Residue replacements in a minibinder against holo-[acyl-carrier-protein] synthase

The target was bacterial holo-[acyl-carrier-protein] synthase.

Target sequence: MIIGIGNDIFEVTRMKRELERDGESLKRQLFTPREIVYCESKRYPERHFAARFAAKEALLKALSTGLTTEMSWHEVEIQNKQNGQPFFMLSGKILETANRLGANKLFLSLSHTEEWASANVILES

Starting binder sequence: SKKNPYGGPSPDNEPWTKREAKEFLSEQAEYMAEQDGTYTVEEAYEILLKDFLNFGAEIIPDQ

A model of the two together, with the target as the first chain:
Amino acid sequence: MIIGIGNDIFEVTRMKRELERDGESLKRQLFTPREIVYCESKRYPERHFAARFAAKEALLKALSTGLTTEMSWHEVEIQNKQNGQPFFMLSGKILETANRLGANKLFLSLSHTEEWASANVILES
Amino acid sequence: SKKNPYGGPSPDNEPWTKREAKEFLSEQAEYMAEQDGTYTVEEAYEILLKDFLNFGAEIIPDQ
């Protein structure tokens, strides 16, 4: 049973501008070390950072929550399988929220162009 | 058969020197160990190095 759906679109040039302005501080606030290594290994890191941020926003929408004061962006980590397929690793209060809602399976799809990144999330019981 | 629907390494990726890769991965390993007390910095470095290479990064000798 599908119990949640989320979508988000994020502008790549905005991500590039924000990360350049705030340097490592913002990057570390939004992304885990494993996510940073993934994105920085790519030719256009900002496209991959934007896609991961869109994925985190889409997940929160699917859970029908915003980022509360008890939550951290690190509680949502996007990892990749050997074939490159992205998937979520949840922890902390975000994991607790997903469990409370009965979200036993999470589906994630990412896409980006030079200008836009998008993410779609489906939660299934 | 499953082709790579998520893209492969970019042919335009610039290679990393050993020094650049070590500095970057060491910085992220320290960050990872600070975030998650279950890893030593050395353990975090090995995880991140494996990730880095799996993602298609190329490491070349220092120039």

All structures and outcomes described here were predicted by a model, and none was measured experimentally.

The first design, F24L/L25Y, scored far below the starting binder, which served as the baseline. In the binder's first helix, Phe24 had rested against target Ile36, Val37 and Glu40, and Leu25 against target Val37. The variant could not be placed reliably. A smaller side chain at 24 and a bulkier one at 25 may have spoiled the fit to this largely hydrophobic patch.

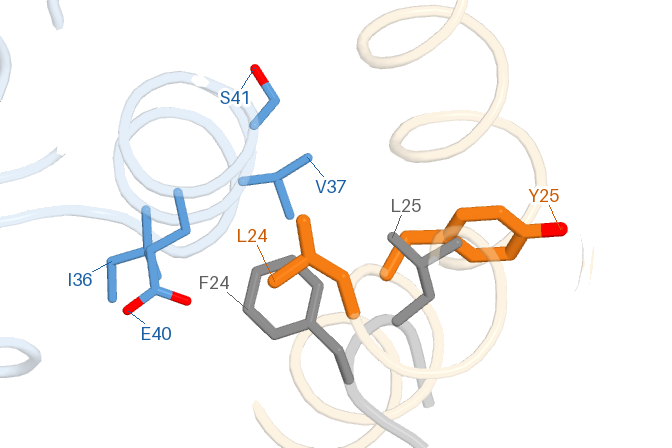
F24L/L25Y, with old side chains in gray, new ones in orange, and target Ile36, Val37, Glu40 and Ser41 in blue. Each close-up shows one of several predicted models, with close polar atoms joined by dashes; a bond that most other predictions lack is treated as absent in the text.

L25S/A57V was predicted to weaken binding greatly. Serine removed the hydrophobic side chain that had met target Val37, while valine replaced a loop alanine that only grazed target Ser41. No dependable binding orientation emerged. Losing the leucine was a plausible cause, although the two replacements were not separated.

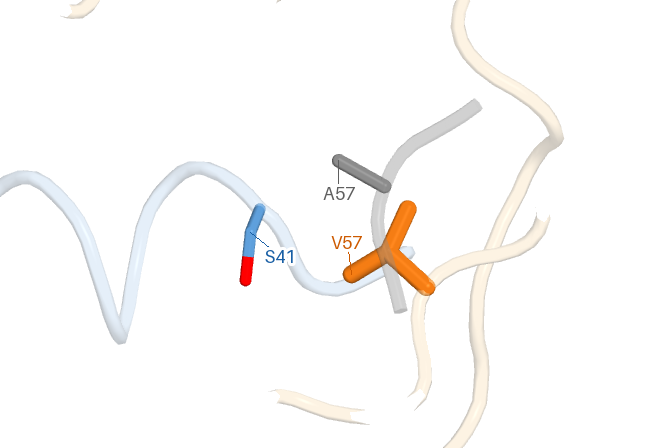
A57V beside target Ser41.

Q35E/L48Y underperformed severely in silico. Binder Gln35 had lain against target His74 and hydrogen-bonded to it, and Leu48, in the second helix, had contacted target Arg34 and Val37. The modelled complex was too uncertain to show whether the added charge, the larger ring or both were responsible.

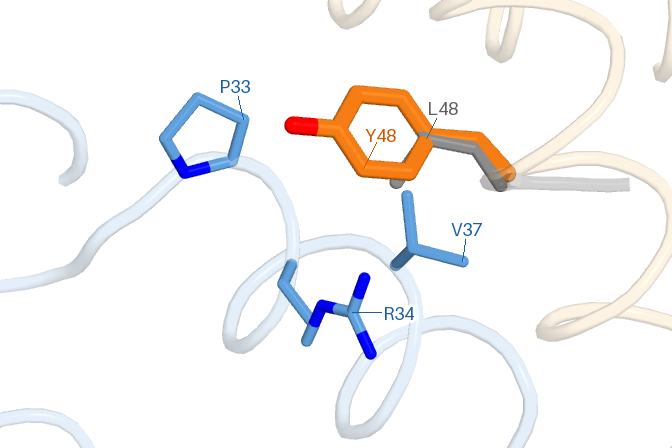
L48Y with target Pro33, Arg34 and Val37.

Q35I/F52V scored about level with the baseline and was not kept. Binder Ile35 met target Pro33 instead of His74. Binder Phe52 had covered target Val37 and Ser41, whereas valine scarcely reached Val37. The binder shifted, bringing its Ile47 against target Arg34 and drawing its Tyr6 away from target Gly84, Gln85 and Pro86, so gains and losses may have cancelled.

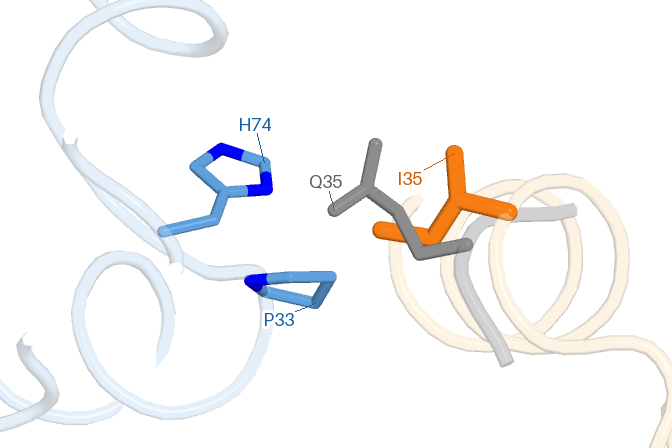
Q35I near target Pro33 and His74.

By the model, Y6H/F55K was much less likely to bind. Binder Tyr6 had lain along target Asn83 to Pro86, where histidine found no stable contact. Binder Lys55 kept the contact with target Tyr38 and the backbone hydrogen bond to target Lys42, but no longer covered Val37. Binder Tyr31 also lost hydrogen bonds to target Phe31 and His74. Reduced aromatic packing at either replaced position could have contributed.

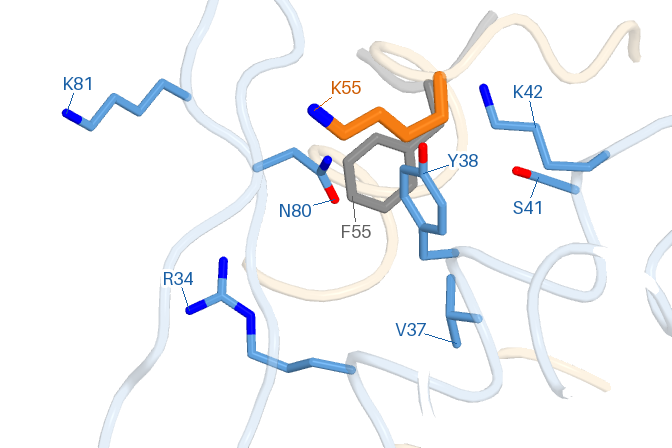
F55K among target Arg34, Val37, Tyr38, Ser41, Lys42, Asn80 and Lys81.

S10H/Y31N left predicted affinity essentially unchanged, and the baseline stood. Neither residue at binder position 10 engaged the target steadily. Binder Tyr31 had hydrogen-bonded to target His74 and the backbone of Arg28 and Phe31, while asparagine only brushed Arg28 and Pro33. The contacts did not explain why so extensive a loss was tolerated.

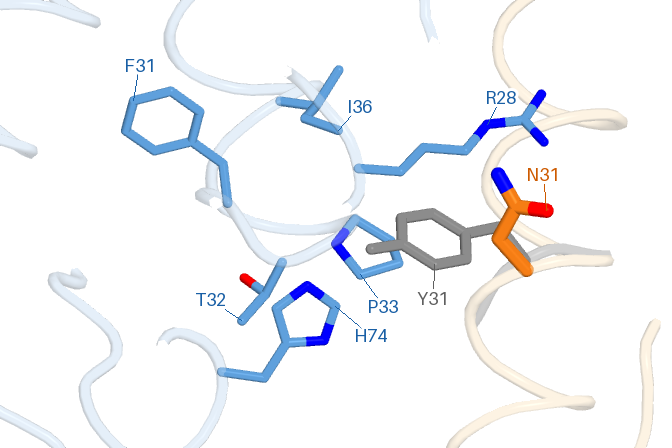
Y31N with target Arg28, Phe31, Thr32, Pro33, Ile36 and His74.

Q35L/F52V scored below the baseline. Binder Leu35 traded target His74 for Pro33, and binder Val52 retained target Val37 but not Ser41. The binder again shifted, its Ile47 reaching target Arg34 and its Tyr31 losing the hydrogen bond to the target Phe31 backbone. Only residue 35 distinguished this design from Q35I/F52V, suggesting that leucine suited the shifted arrangement less well than isoleucine.

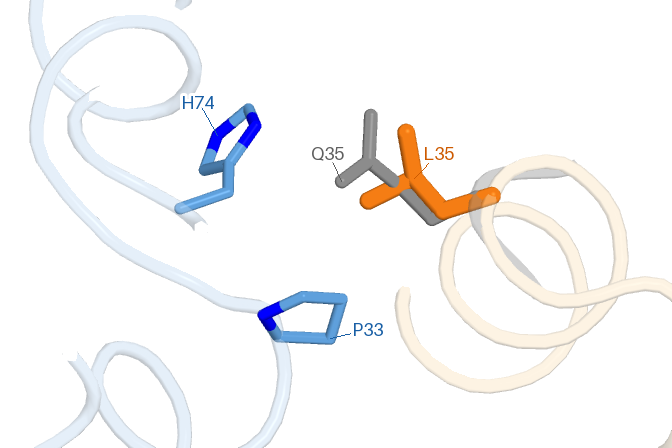
Q35L near target Pro33 and His74.

P11D/F55Y outperformed the baseline in silico and took its place. Binder Tyr55 preserved the packing against target Val37 and Tyr38 and the backbone hydrogen bond to Lys42, while binder residue 11 had no steady partner before or after. The contacts therefore left the gain unexplained. Aspartate may have altered the loop's flexibility or complemented the positive charge around target Lys42 and Arg43.

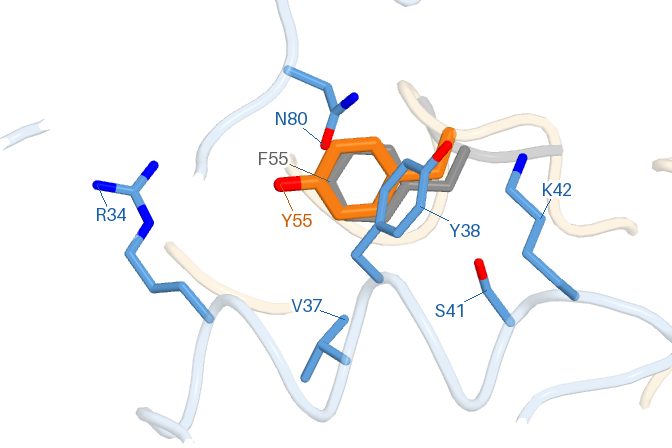
F55Y among target Arg34, Val37, Tyr38, Ser41, Lys42 and Asn80.

E14R/W16F was expected to enhance affinity further and was carried forward. Binder Glu14 had formed a salt bridge with target Arg43. Arginine instead hydrogen-bonded to the target Glu40 backbone, paired backbone to backbone with Ser41 and leaned on Lys42. Binder Phe16 settled against target Ser41, which tryptophan had hardly reached. Binder Ser10 and Asp11 also gained contacts, so a better-seated loop may have outweighed the hydrogen bonds lost by binder Tyr31 and Gln35.

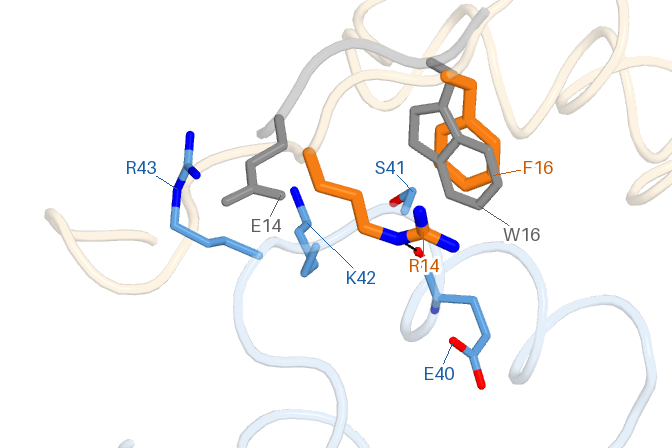
E14R/W16F alongside target Glu40, Ser41, Lys42 and Arg43.

F24Y/D51F scored far below this new baseline. Binder Tyr24 gained a hydrogen bond to target Glu40 but lost touch with Ile36. Binder Phe51 lay against target Arg34 without the salt bridge that aspartate had supplied, and the binder loop changed partners. The new contacts apparently could not make up for the lost packing, the lost charge pair or both.

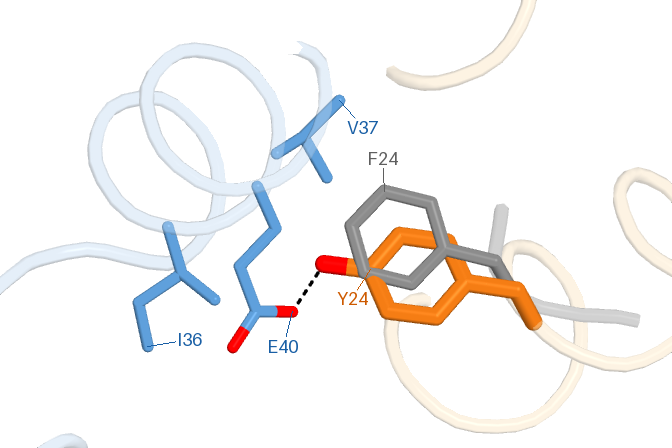
F24Y facing target Ile36, Val37 and Glu40.

R14E/Y55F, which restored two starting residues, was predicted to weaken binding. Binder Glu14 kept the backbone pairing with target Ser41 but lacked arginine's contacts with Glu40 and Lys42, and binder Ser10 and Asp11 lost interactions too. Binder Phe55 was well engaged with target Val37, Tyr38 and Lys42, which pointed toward the loop as the cause without isolating it.

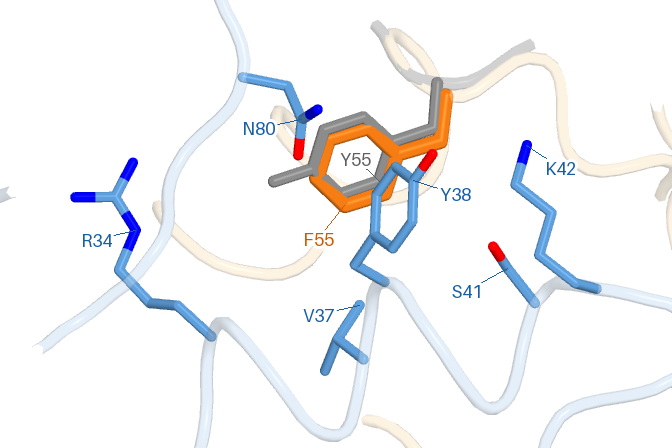
Y55F among target Arg34, Val37, Tyr38, Ser41, Lys42 and Asn80.

R14L/L25D was far less likely to bind, by the model, which found no convincing placement for it. Leucine lacked the hydrogen-bonding side chain of binder Arg14, and aspartate put a charge where binder Leu25 had met target Val37. Burying a carboxylate against a nonpolar surface is generally costly, and may have been so here.

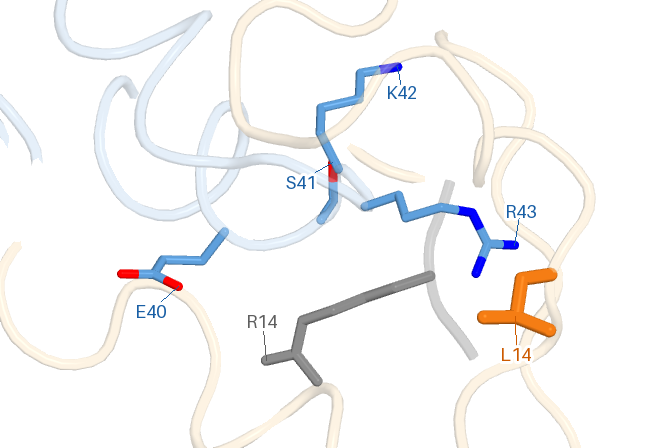
R14L laid onto the earlier design's pose, with target Glu40, Ser41, Lys42 and Arg43.

S10L/F24I was expected to reduce affinity sharply. Binder Ser10 had contacted target Arg47, His48 and His112, none of which leucine held. Binder Ile24 lost target Ile36 and only skimmed Val37 and Glu40, while binder Arg14 lost its hydrogen bond to the target Glu40 backbone. The shorter, branched isoleucine probably could not span the surface covered by the phenyl ring, though the loop replacement may also have mattered.

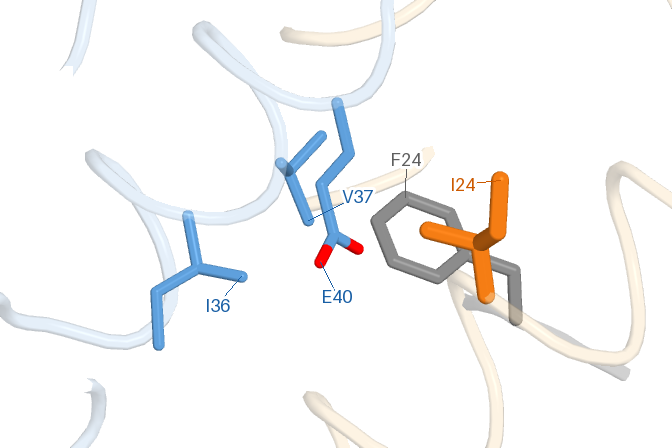
F24I facing target Ile36, Val37 and Glu40.

Q35L/D36Y scored above the baseline and replaced it. Binder Gln35 had by then no stable contact, whereas leucine nestled against target Pro33 and His74, whose rings suit a nonpolar neighbor. Binder Tyr36 lightly touched target Thr32 and Glu77, where aspartate had held nothing. Binder Tyr31 regained its bond to the target Phe31 backbone, and binder Asp12 engaged target Lys42 and His48 as other loop contacts lapsed. Q35L had earlier underperformed alongside F52V, so any benefit from it seemed to depend on the surrounding sequence.

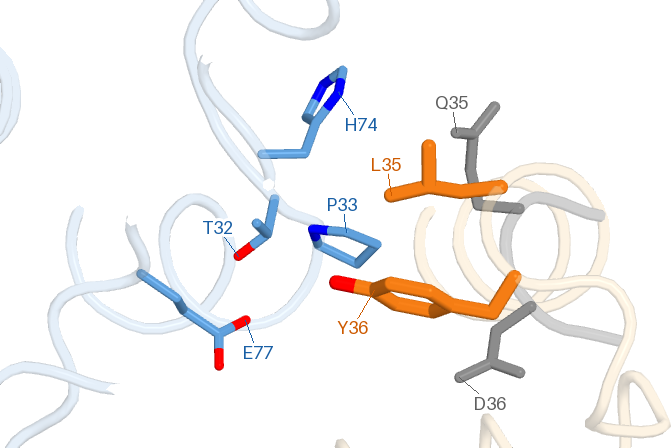
Q35L/D36Y with target Thr32, Pro33, His74 and Glu77.

P9D/E27K performed much like the baseline in silico and was not adopted. Binder residue 9 remained without a steady partner. Binder Lys27 formed a salt bridge with target Glu24, in place of glutamate's marginal contact with target Arg28. Charge pairs at the rim of an interface compete with water, which might explain why no net gain appeared.

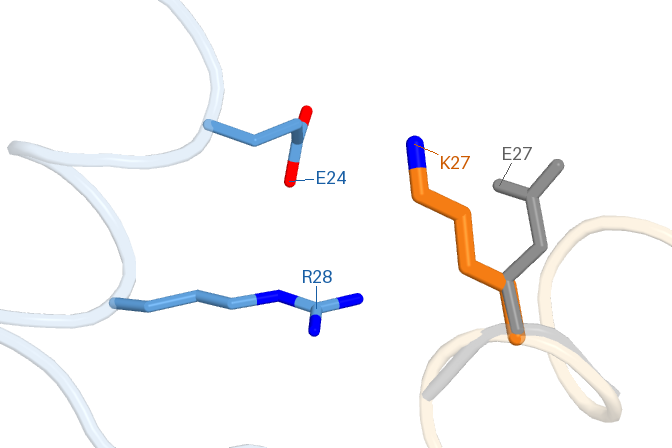
E27K near target Glu24 and Arg28.

D11E/A57V was about as likely to bind as the baseline, by the model, and was also set aside. Binder Glu11 and Pro9 gained backbone hydrogen bonds to target Lys42, and binder Val57 just reached target Ser41. Meanwhile, binder Asp12 lost target Lys42 and His48, and binder Phe52 lost target Ser41, suggesting a roughly even exchange.

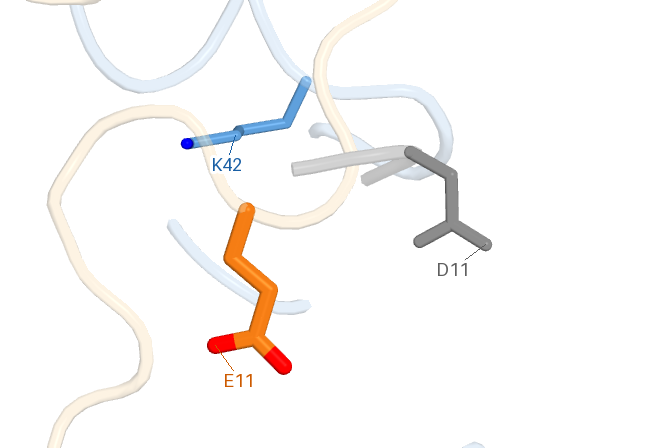
D11E beside target Lys42, with the old binder laid onto the new pose.

L35V/F52N underperformed by a wide margin in silico. Binder Val35 kept target His74 but lost Pro33, and binder Asn52 made only glancing contact with target Val37 and Ser41. Binder Tyr31 and Leu48 also lost some packing, although Ile47 gained target Arg34. Since valine at 52 had been tolerated in one earlier design, asparagine's polarity may have mattered as well as the reduced size of both side chains.

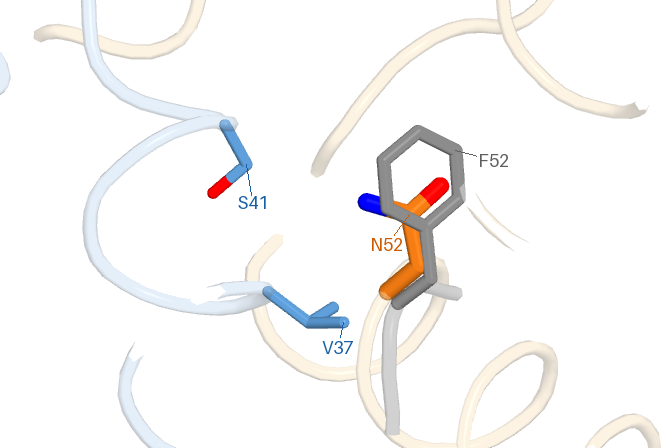
F52N near target Val37 and Ser41.

N4Y/D12E scored on a par with the baseline and was not retained. Binder Tyr4 lost asparagine's faint contact with target Asn83. Binder Glu12 kept the backbone pairing with target Arg43 and added a salt bridge to it, but gave up Lys42 and His48. Binder Asp11 met target His48 instead, so the loop appeared to have comparable alternative arrangements.

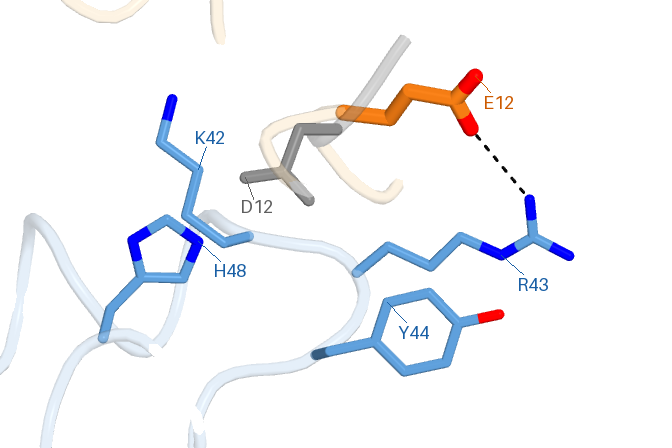
D12E with target Lys42, Arg43, Tyr44 and His48.

The best design overall carried P11D/E14R/W16F/Q35L/D36Y/F55Y. It scored far above the starting binder, and its interface was modelled with confidence.

Final binder sequence: SKKNPYGGPSDDNRPFTKREAKEFLSEQAEYMAELYGTYTVEEAYEILLKDFLNYGAEIIPDQ

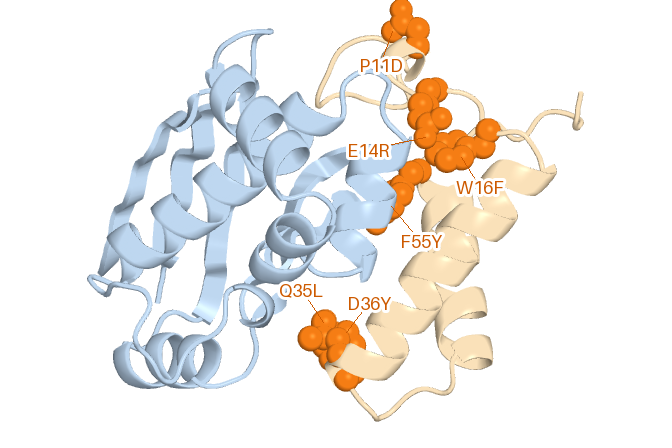
The whole final complex, with the target in pale blue, the binder in pale orange and side chains that differ from the start as orange spheres.

Taken together, the predictions favored hydrophobic coverage of target Pro33, Ile36, Val37 and Tyr38. The binder supplied this through aromatic rings at 24, 52 and 55, with Leu25, Met32, Leu48 and, in the final context, Leu35. Around that core, binder Asp51 paired with target Arg34, and binder Tyr6 lay along target Asn83 to Pro86. The predictions also favored a loop able to hydrogen-bond along target Glu40 to Arg43, here through binder Asp12, Asn13 and Arg14, with Phe16 packed alongside. Binder Tyr31 was well connected but replaceable in one design, and designs with new salt bridges at 12 or 27 brought no net gain.

Because replacements came in pairs, these individual preferences remained inferences. The most consistent was to keep binder Phe24 and Leu25, since every design altering either scored far below its baseline. The predictions also disfavored designs that put small polar or charged side chains opposite target Val37, enlarged binder Leu48 or removed the acid facing target Arg34.